Student: The target is the protein with UniProt accession O13800, or possibly one domain of it: MNQVTQFSGNSANLMLYWILKSYYSRFDRIMWIDTLGTFNPAALPLPCLEKTMLVRSFDAQGLKDAVDELESNLKSSEDQAYALCIDSFSNPIGLLMAQGNISFAHAFMMTLGRKCRILTRKFRLAVYLSTSLVYIKQLHLSKPALGNSWPFCLDHSYILEDQQHNKCLVHCNQSRKDLLGCSQLFLLLKGSFTHEYLTIDFYNGTPVSVSSKLHVSPSLYHSSTLNSPS

The starting binder is a nanobody: DVQLVESGGGLVQPGGSLRLSCAASGRTFSSYAVGWFRQAPGKEREFIGAISGSGGSTYYAVSEKGRFTISRDNSKNTLYLQMNSLRPEDTAVYYCAAKEYFTAISYEDYDYWGQGTLVTVSS

The two are predicted to dock like this:
Amino acid sequence: MNQVTQFSGNSANLMLYWILKSYYSRFDRIMWIDTLGTFNPAALPLPCLEKTMLVRSFDAQGLKDAVDELESNLKSSEDQAYALCIDSFSNPIGLLMAQGNISFAHAFMMTLGRKCRILTRKFRLAVYLSTSLVYIKQLHLSKPALGNSWPFCLDHSYILEDQQHNKCLVHCNQSRKDLLGCSQLFLLLKGSFTHEYLTIDFYNGTPVSVSSKLHVSPSLYHSSTLNSPS
Amino acid sequence: DVQLVESGGGLVQPGGSLRLSCAASGRTFSSYAVGWFRQAPGKEREFIGAISGSGGSTYYAVSEKGRFTISRDNSKNTLYLQMNSLRPEDTAVYYCAAKEYFTAISYEDYDYWGQGTLVTVSS
């Protein structure tokens, strides 16, 4: 998966854990950049953890340094498949913007995002990002943070909408490669969907099942097939 | 040209804690990434974690499940490894190592090494 994929929302990091729990066997190495200090190793199986490097970076410069470190590793190990998880990408950028030089923070962010995307094209690298949502009063809706230029750095963007009872709806916000990008995410999560929704049930912050909803079509609403093999 | 000396090793019971120190002398410590490795008998040196030259990021092999913490005090030119919830499989010689600028997982990429300090976890 040589792409940059974003998940936005309060539960976005749980999607990152779910992806790694499901697909860590596709990668030789994993880098997890933790910008919030919230990484939970209990959310991942031991074989996944054994190939994971945790990076704790609490500001924008630390985030840049970690990406530069990844680039150095990719150049010395071109045969290996890597995953990069950043939880959260928006937090250190937001802190940089709060220092008052918004033009510098925006340029920093765009340079870093373009670098991530270039690396996914040059090397066997998948990049998964978490970002926050911001509320847009005039539209009465929430959108991913980081503004209107940021999506040019992404191949896919998904919004996680928290529900009651530890459930989360996943909406496709953007796919650079049309529906195939959205279909790829659903294949990663338990099958091909023609739908725009995915329901993920959580137990103590850990995804335990995945259901799909699409229209009211009964033949596509058999969520029990997505919970196999229970 | 950096010289590194580890200290703080010893015998500790399972479940115990230990803090290792790596004192650096020579050139400016802040321009080096400095890391911890360990080597159990019959095994290759294993990356534990590192801190970048800027000091803004710490890097960990997550197989330790969050039990180990790396910190740096540039005013004392010292790197620390705090190890908690120690287990018998943590028994090894612990090394600190340095290289310019970026961290690396491979011990072969590190230019300067301490002589090591033995940690034994045993009841």

Where does it sit?

Tutor: Against target strand residues, including R29 and T52 through R56, and helical residues such as D65, E69 and N73. Numbering is sequential along each chain, not by an antibody scheme. All structures and outcomes here are computed, with no experimental confirmation.

Student: Would a design with the CDR3 swaps I105V, S106W and E108S bind less well than the start?

Tutor: No, it is predicted to bind better and becomes the best design so far. Binder S106 has no stable partner, whereas tryptophan spreads across target R29, M31, M53, N73 and Y82. The shorter V105 gives up target R29 and M53, and position 108 stays out of contact. The added coverage may help, but no swap is isolated.

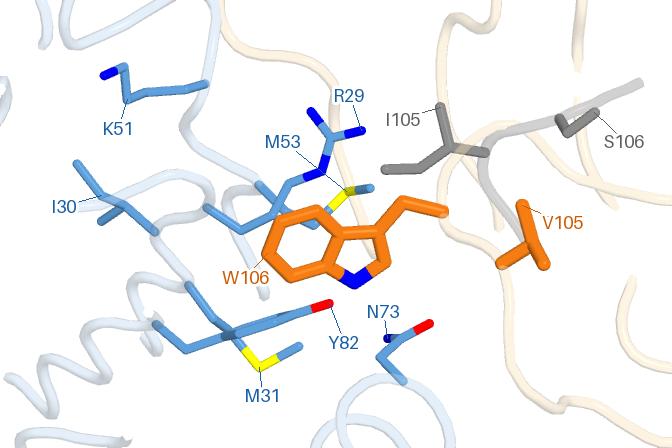
S106W and I105V, with old side chains gray, new ones orange and target residues, including R29, M53 and Y82, blue. Here and below, any dashes link polar atoms that lie close in one sampled model; the discussion ignores those that don't recur across predictions.

Student: Is binding preserved, improved or reduced after A104Y and W106S?

Tutor: Reduced, in the prediction. Tyrosine settles against target M31, M53 and E69, where alanine only grazes the surface, but serine loses all the tryptophan's contacts. The new ring apparently fails to compensate.

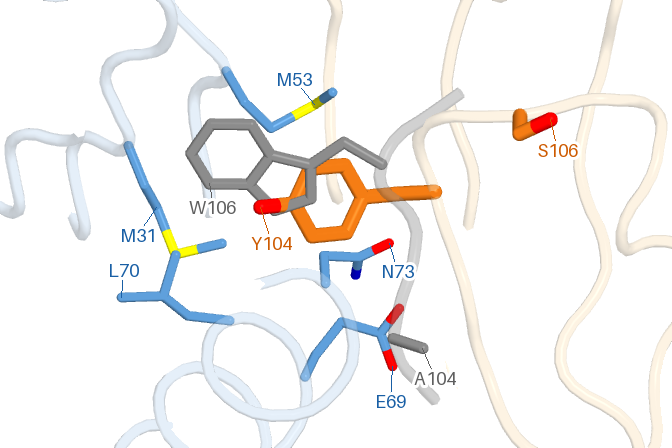
A104Y and W106S with target M31, M53 and E69.

Student: What is the expected effect of T58W in CDR2, with V105N?

Tutor: Much weaker binding is expected. Binder T58 pairs backbones with target R56, and V105 brushes target N73. The new design cannot be placed reliably, so contacts cannot say which swap is responsible.

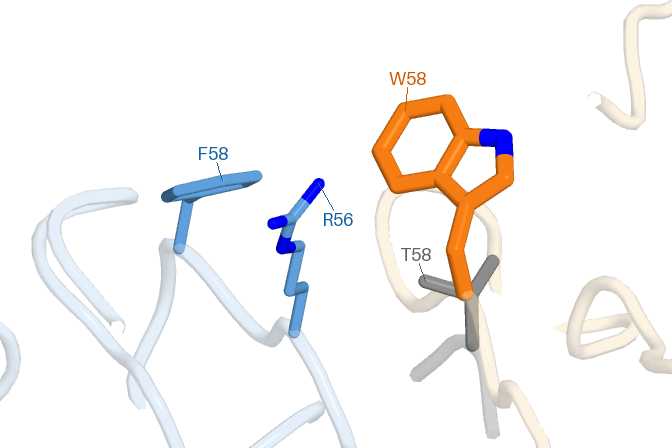
T58W with target R56 and F58.

Student: What follows from T103K and W106M?

Tutor: Improvement, as modelled, and both swaps carry forward. Methionine covers less than tryptophan but retains target M53, and its backbone hydrogen-bonds to target E69. Binder Y107 gains target N73, while lysine loses threonine's faint contacts. The loop may simply sit better.

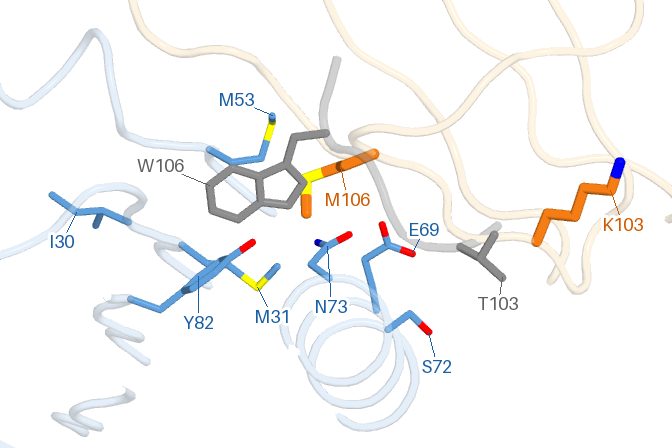
W106M and T103K with target M53, E69 and N73.

Student: Do Y59K, V105R and M106L weaken binding?

Tutor: Yes, the predicted loss is large, with no trustworthy placement. Beforehand, binder Y59 in CDR2 lies against target M53, V55 and E69, while V105 meets that glutamate and M106 that methionine. Charged replacements could spoil this packing, though that is inference.

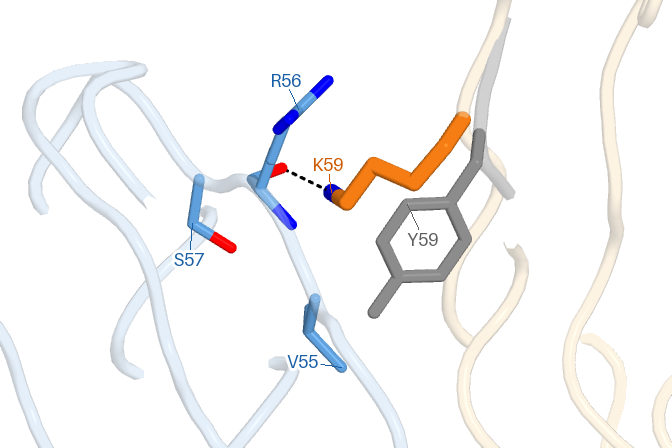
Y59K with target V55, R56 and S57.

Student: Do K103T, A104R and M106S damage the interface?

Tutor: Yes, binding is expected to suffer. Arginine turns alanine's light touch into hydrogen bonds with target E69, N73 and S76, and the threonine backbone bonds to target S72. However, binder positions 59 and 106 lose target M53, and binder Y60 stops packing against target L54. The polar gains may not repay the lost hydrophobic contact.

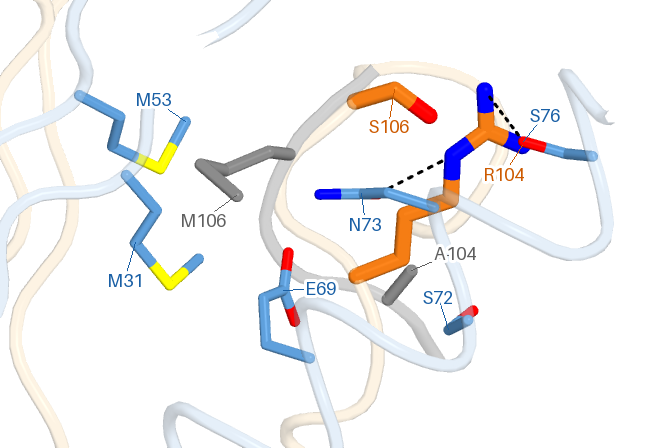
A104R and M106S with target M53, E69, N73 and S76.

Student: Would S52R, T58E, K103T and M106S bind less well than the best design so far?

Tutor: No, it is computed to bind better, and it takes over. In CDR2, arginine reaches target D65, where serine has no partner. Glutamate keeps the backbone pairing with target R56 and adds a salt bridge to it. Binder T103 is free, and S106 loses target M53 but keeps the backbone bond to target E69. Complementary charges in CDR2 are a plausible explanation.

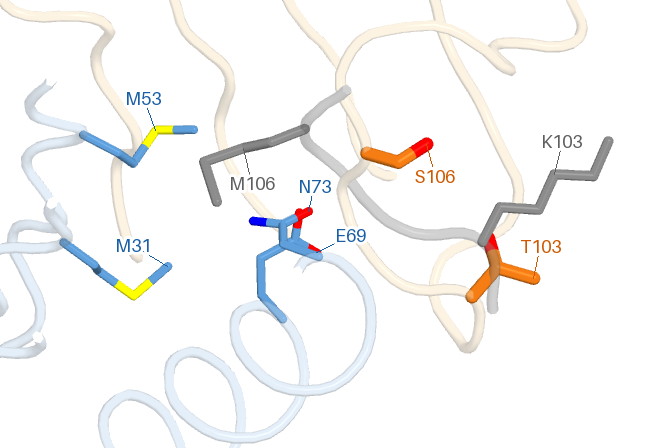
M106S and K103T with target M31, M53, E69 and N73.

Student: Does G56N in CDR2 preserve, improve or reduce binding?

Tutor: Predicted binding is preserved, and the swap is not kept. Unlike glycine, asparagine engages the target, hydrogen-bonding to its D59 and the backbone of its F58. Losses elsewhere may offset this, including the backbone bond from binder V62 to target T52.

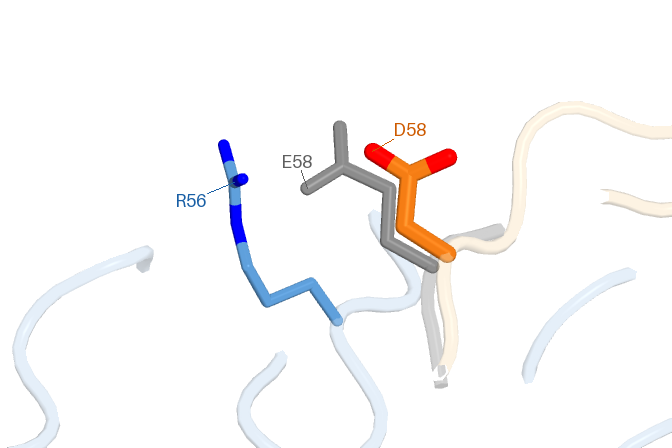
E58D with target R56.

Student: Before going on, what about E58D with V105K, made from that same best design so far?

Tutor: Predicted binding is greatly reduced, and no dependable pose emerges. Aspartate may be too short for glutamate's salt bridge to target R56, and lysine may fit poorly where valine rests against target E69. The effects cannot be separated, and this design, like G56N, is set aside.

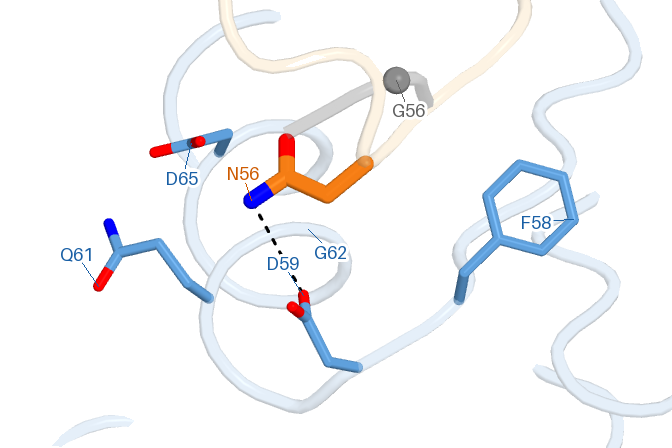
G56N with target F58, D59 and G62.

Student: Briefly, what is the consequence of S57T?

Tutor: A predicted decline. The binder's serine hydrogen-bonds to the target's own S57, whereas threonine only skims that area. Its extra methyl may hinder the hydroxyl's placement. Binder V62 also loses its backbone bond to target T52.

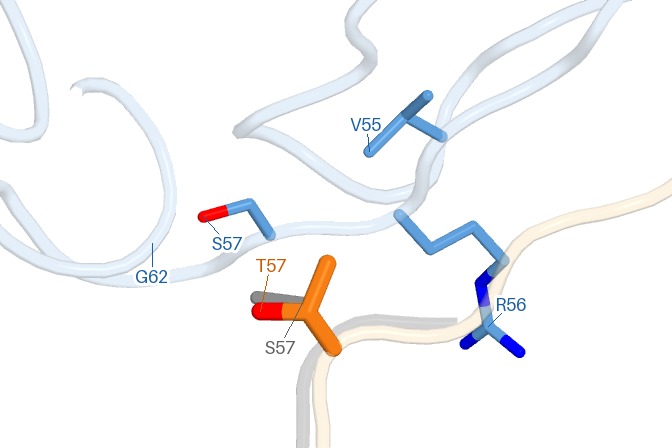
Binder S57T with target V55, R56, S57 and G62.

Student: Do G56N, K65Y and T103R weaken binding?

Tutor: No, modelled binding looks unaffected, and none is kept. At framework position 65, tyrosine trades lysine's contact with target L49 for target F39, L54 and R56. Asparagine and arginine make only glancing contact. Binder F47 and Y60 lose packing against target M53 and L54, perhaps cancelling any gain.

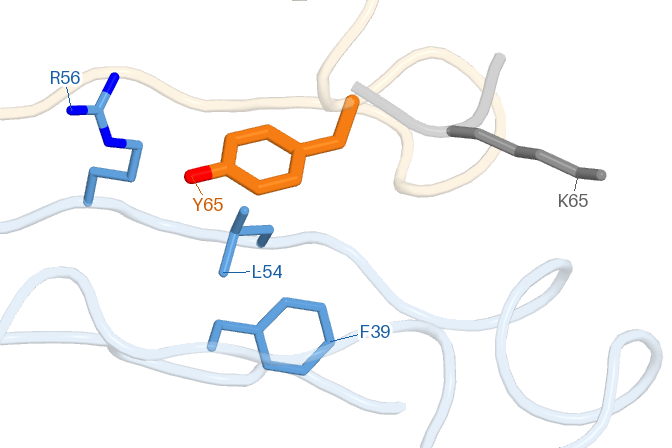
K65Y with target F39, L54 and R56.

Student: Is the interface damaged by R52S, E58T and T103R?

Tutor: Yes, predicted binding suffers greatly. Serine loses target D65, and threonine keeps the backbone bond to target R56 but not the salt bridge. Binder R103 merely grazes target E69. This fits a role for the CDR2 charges, although the third swap may contribute.

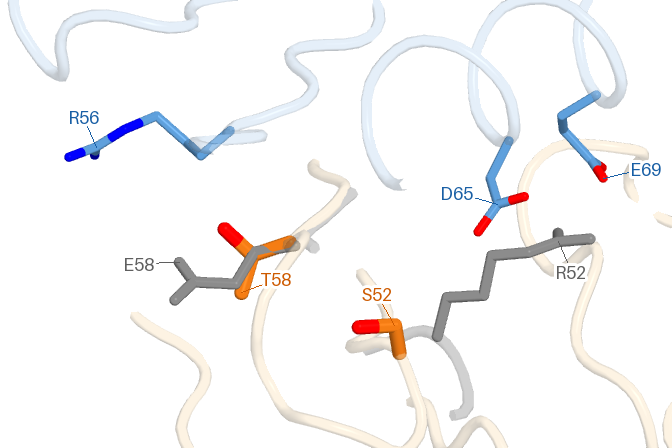
E58T and R52S with target R56, D65 and E69.

Student: Would G56N and S57T together bind less well?

Tutor: No, the pair is predicted to bind better and gives the new best design so far, although one swap alone is neutral and the other harmful. Both residues touch the target only lightly, around its R56. Binder S106 gains a hydrogen bond to target N73, and binder R52, no longer against target D65, has a salt bridge with target E69. The benefit may be indirect, since the pair's own contacts don't explain it.

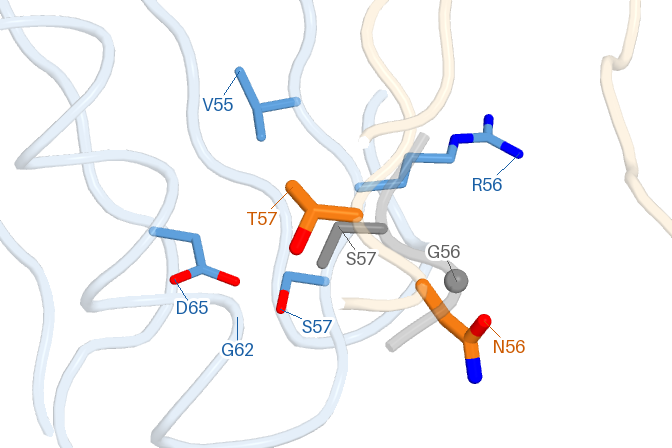
S57T and G56N with target V55, R56, G62 and D65.

Student: Is binding preserved, improved or reduced with R52T and T103R?

Tutor: Reduced, as computed. Threonine cannot make arginine's salt bridge to target E69, and position 103 has no lasting partner either way. Binder S106 also loses a hydrogen bond to target N73.

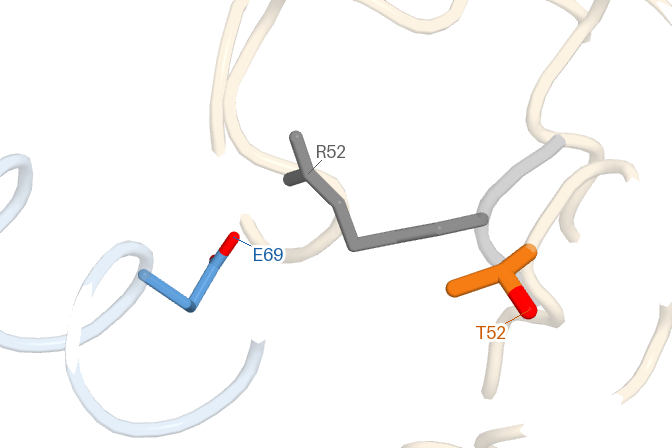
R52T with target E69.

Student: What is expected of R52T alone?

Tutor: It is expected to diminish binding sharply. The bridge to target E69 again disappears, along with packing by binder Y60, K65 and S106. This isolates the value of R52, probably its reach and charge. The contacts don't clearly explain why adding T103R softens the loss.

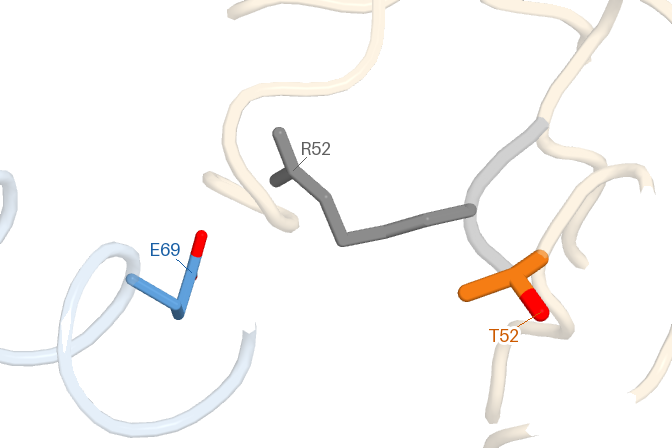
The single swap R52T with target E69.

Student: What does S106Y bring?

Tutor: Decline, and a large one in the prediction. Serine sits against target M53 and hydrogen-bonds to target E69 and N73 through both backbone and side chain. Tyrosine reaches further, to target R29 and M31, but forfeits the bonds to E69, while binder Y59 and Y107 lose target M53. Bulk alone is no explanation, since tryptophan and methionine appear here in earlier improvements. The fit seems to depend on the surrounding design.

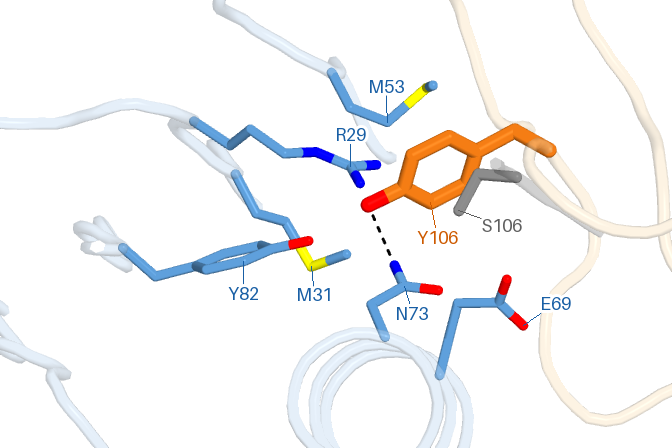
S106Y with target R29, M31, M53, E69 and N73.

Student: Does V105Y weaken binding?

Tutor: Yes, severely, as modelled. Tyrosine engages target R29 and M53 but loses valine's backbone bond to target E69. Binder S106 comes away from target M53, and binder Y60 and K65 lose packing too, suggesting that the ring unsettles the wider interface.

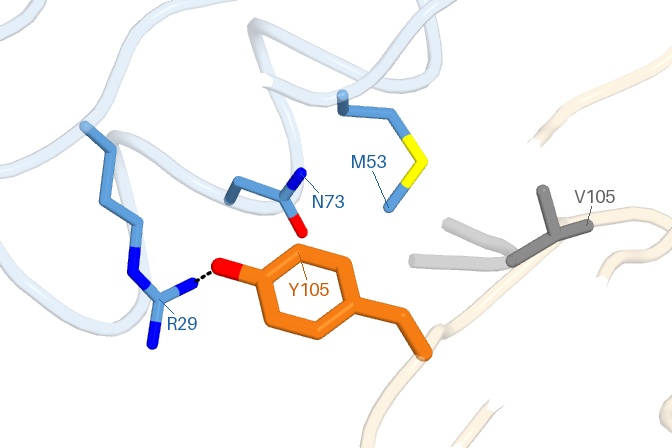
V105Y with target R29, M53 and N73.

Student: Does T103R alone damage the interface?

Tutor: Yes, binding is predicted to suffer. Threonine has no regular partner, and arginine only brushes target E69, while binder S106 loses its hold on target M53 and E69. The cost seems to fall on a nearby residue.

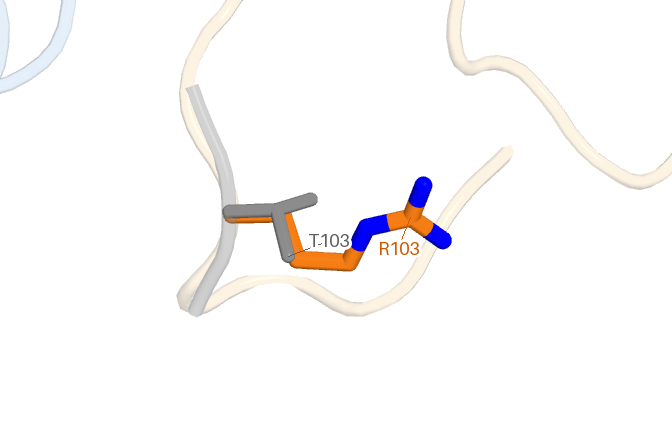
T103R, with no target residue close enough to draw.

Student: Which design is best overall?

Tutor: The one carrying S52R, G56N, S57T, T58E, I105V and E108S. It is predicted to bind far better than the start, with a confidently modelled interface. Its sequence is: DVQLVESGGGLVQPGGSLRLSCAASGRTFSSYAVGWFRQAPGKEREFIGAIRGSGNTEYYAVSEKGRFTISRDNSKNTLYLQMNSLRPEDTAVYYCAAKEYFTAVSYSDYDYWGQGTLVTVSS

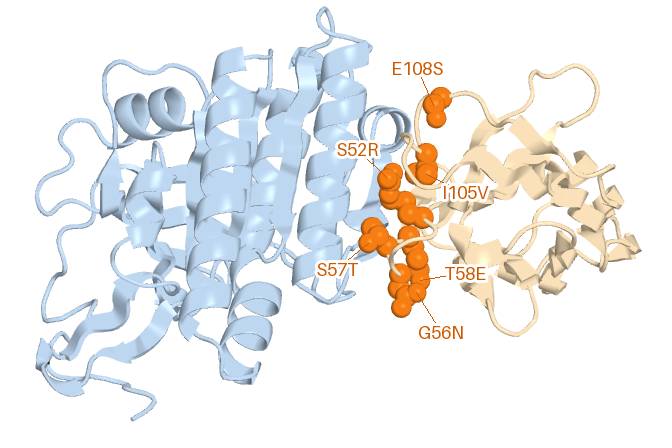
The final complex, with the target pale blue, the binder pale orange and side chains that differ from the start as orange spheres.

Student: What does this target want from a binder?

Tutor: The predictions favor backbone pairing from binder positions 58 and 60 to target R56 and L54, surrounded by hydrophobic contact. Aromatic binder residues F47, Y59 and Y107 cover target M53, while binder V62 and K65 meet target L49.

In CDR2, they favor arginine at 52, facing target E69, and N56 with T57 as a pair. Glutamate at 58 suits the neighboring target R56, though its effect is never isolated and its salt bridge is absent from the final model. In CDR3, they favor compact V105 and S106, whose backbones bond to target E69, with the serine also holding target N73.

In this setting they disfavor shortening R52, tyrosine at 105 or 106, and arginine at 103. Above all, they argue against adding contacts at the expense of the existing packing around target M53 and L54.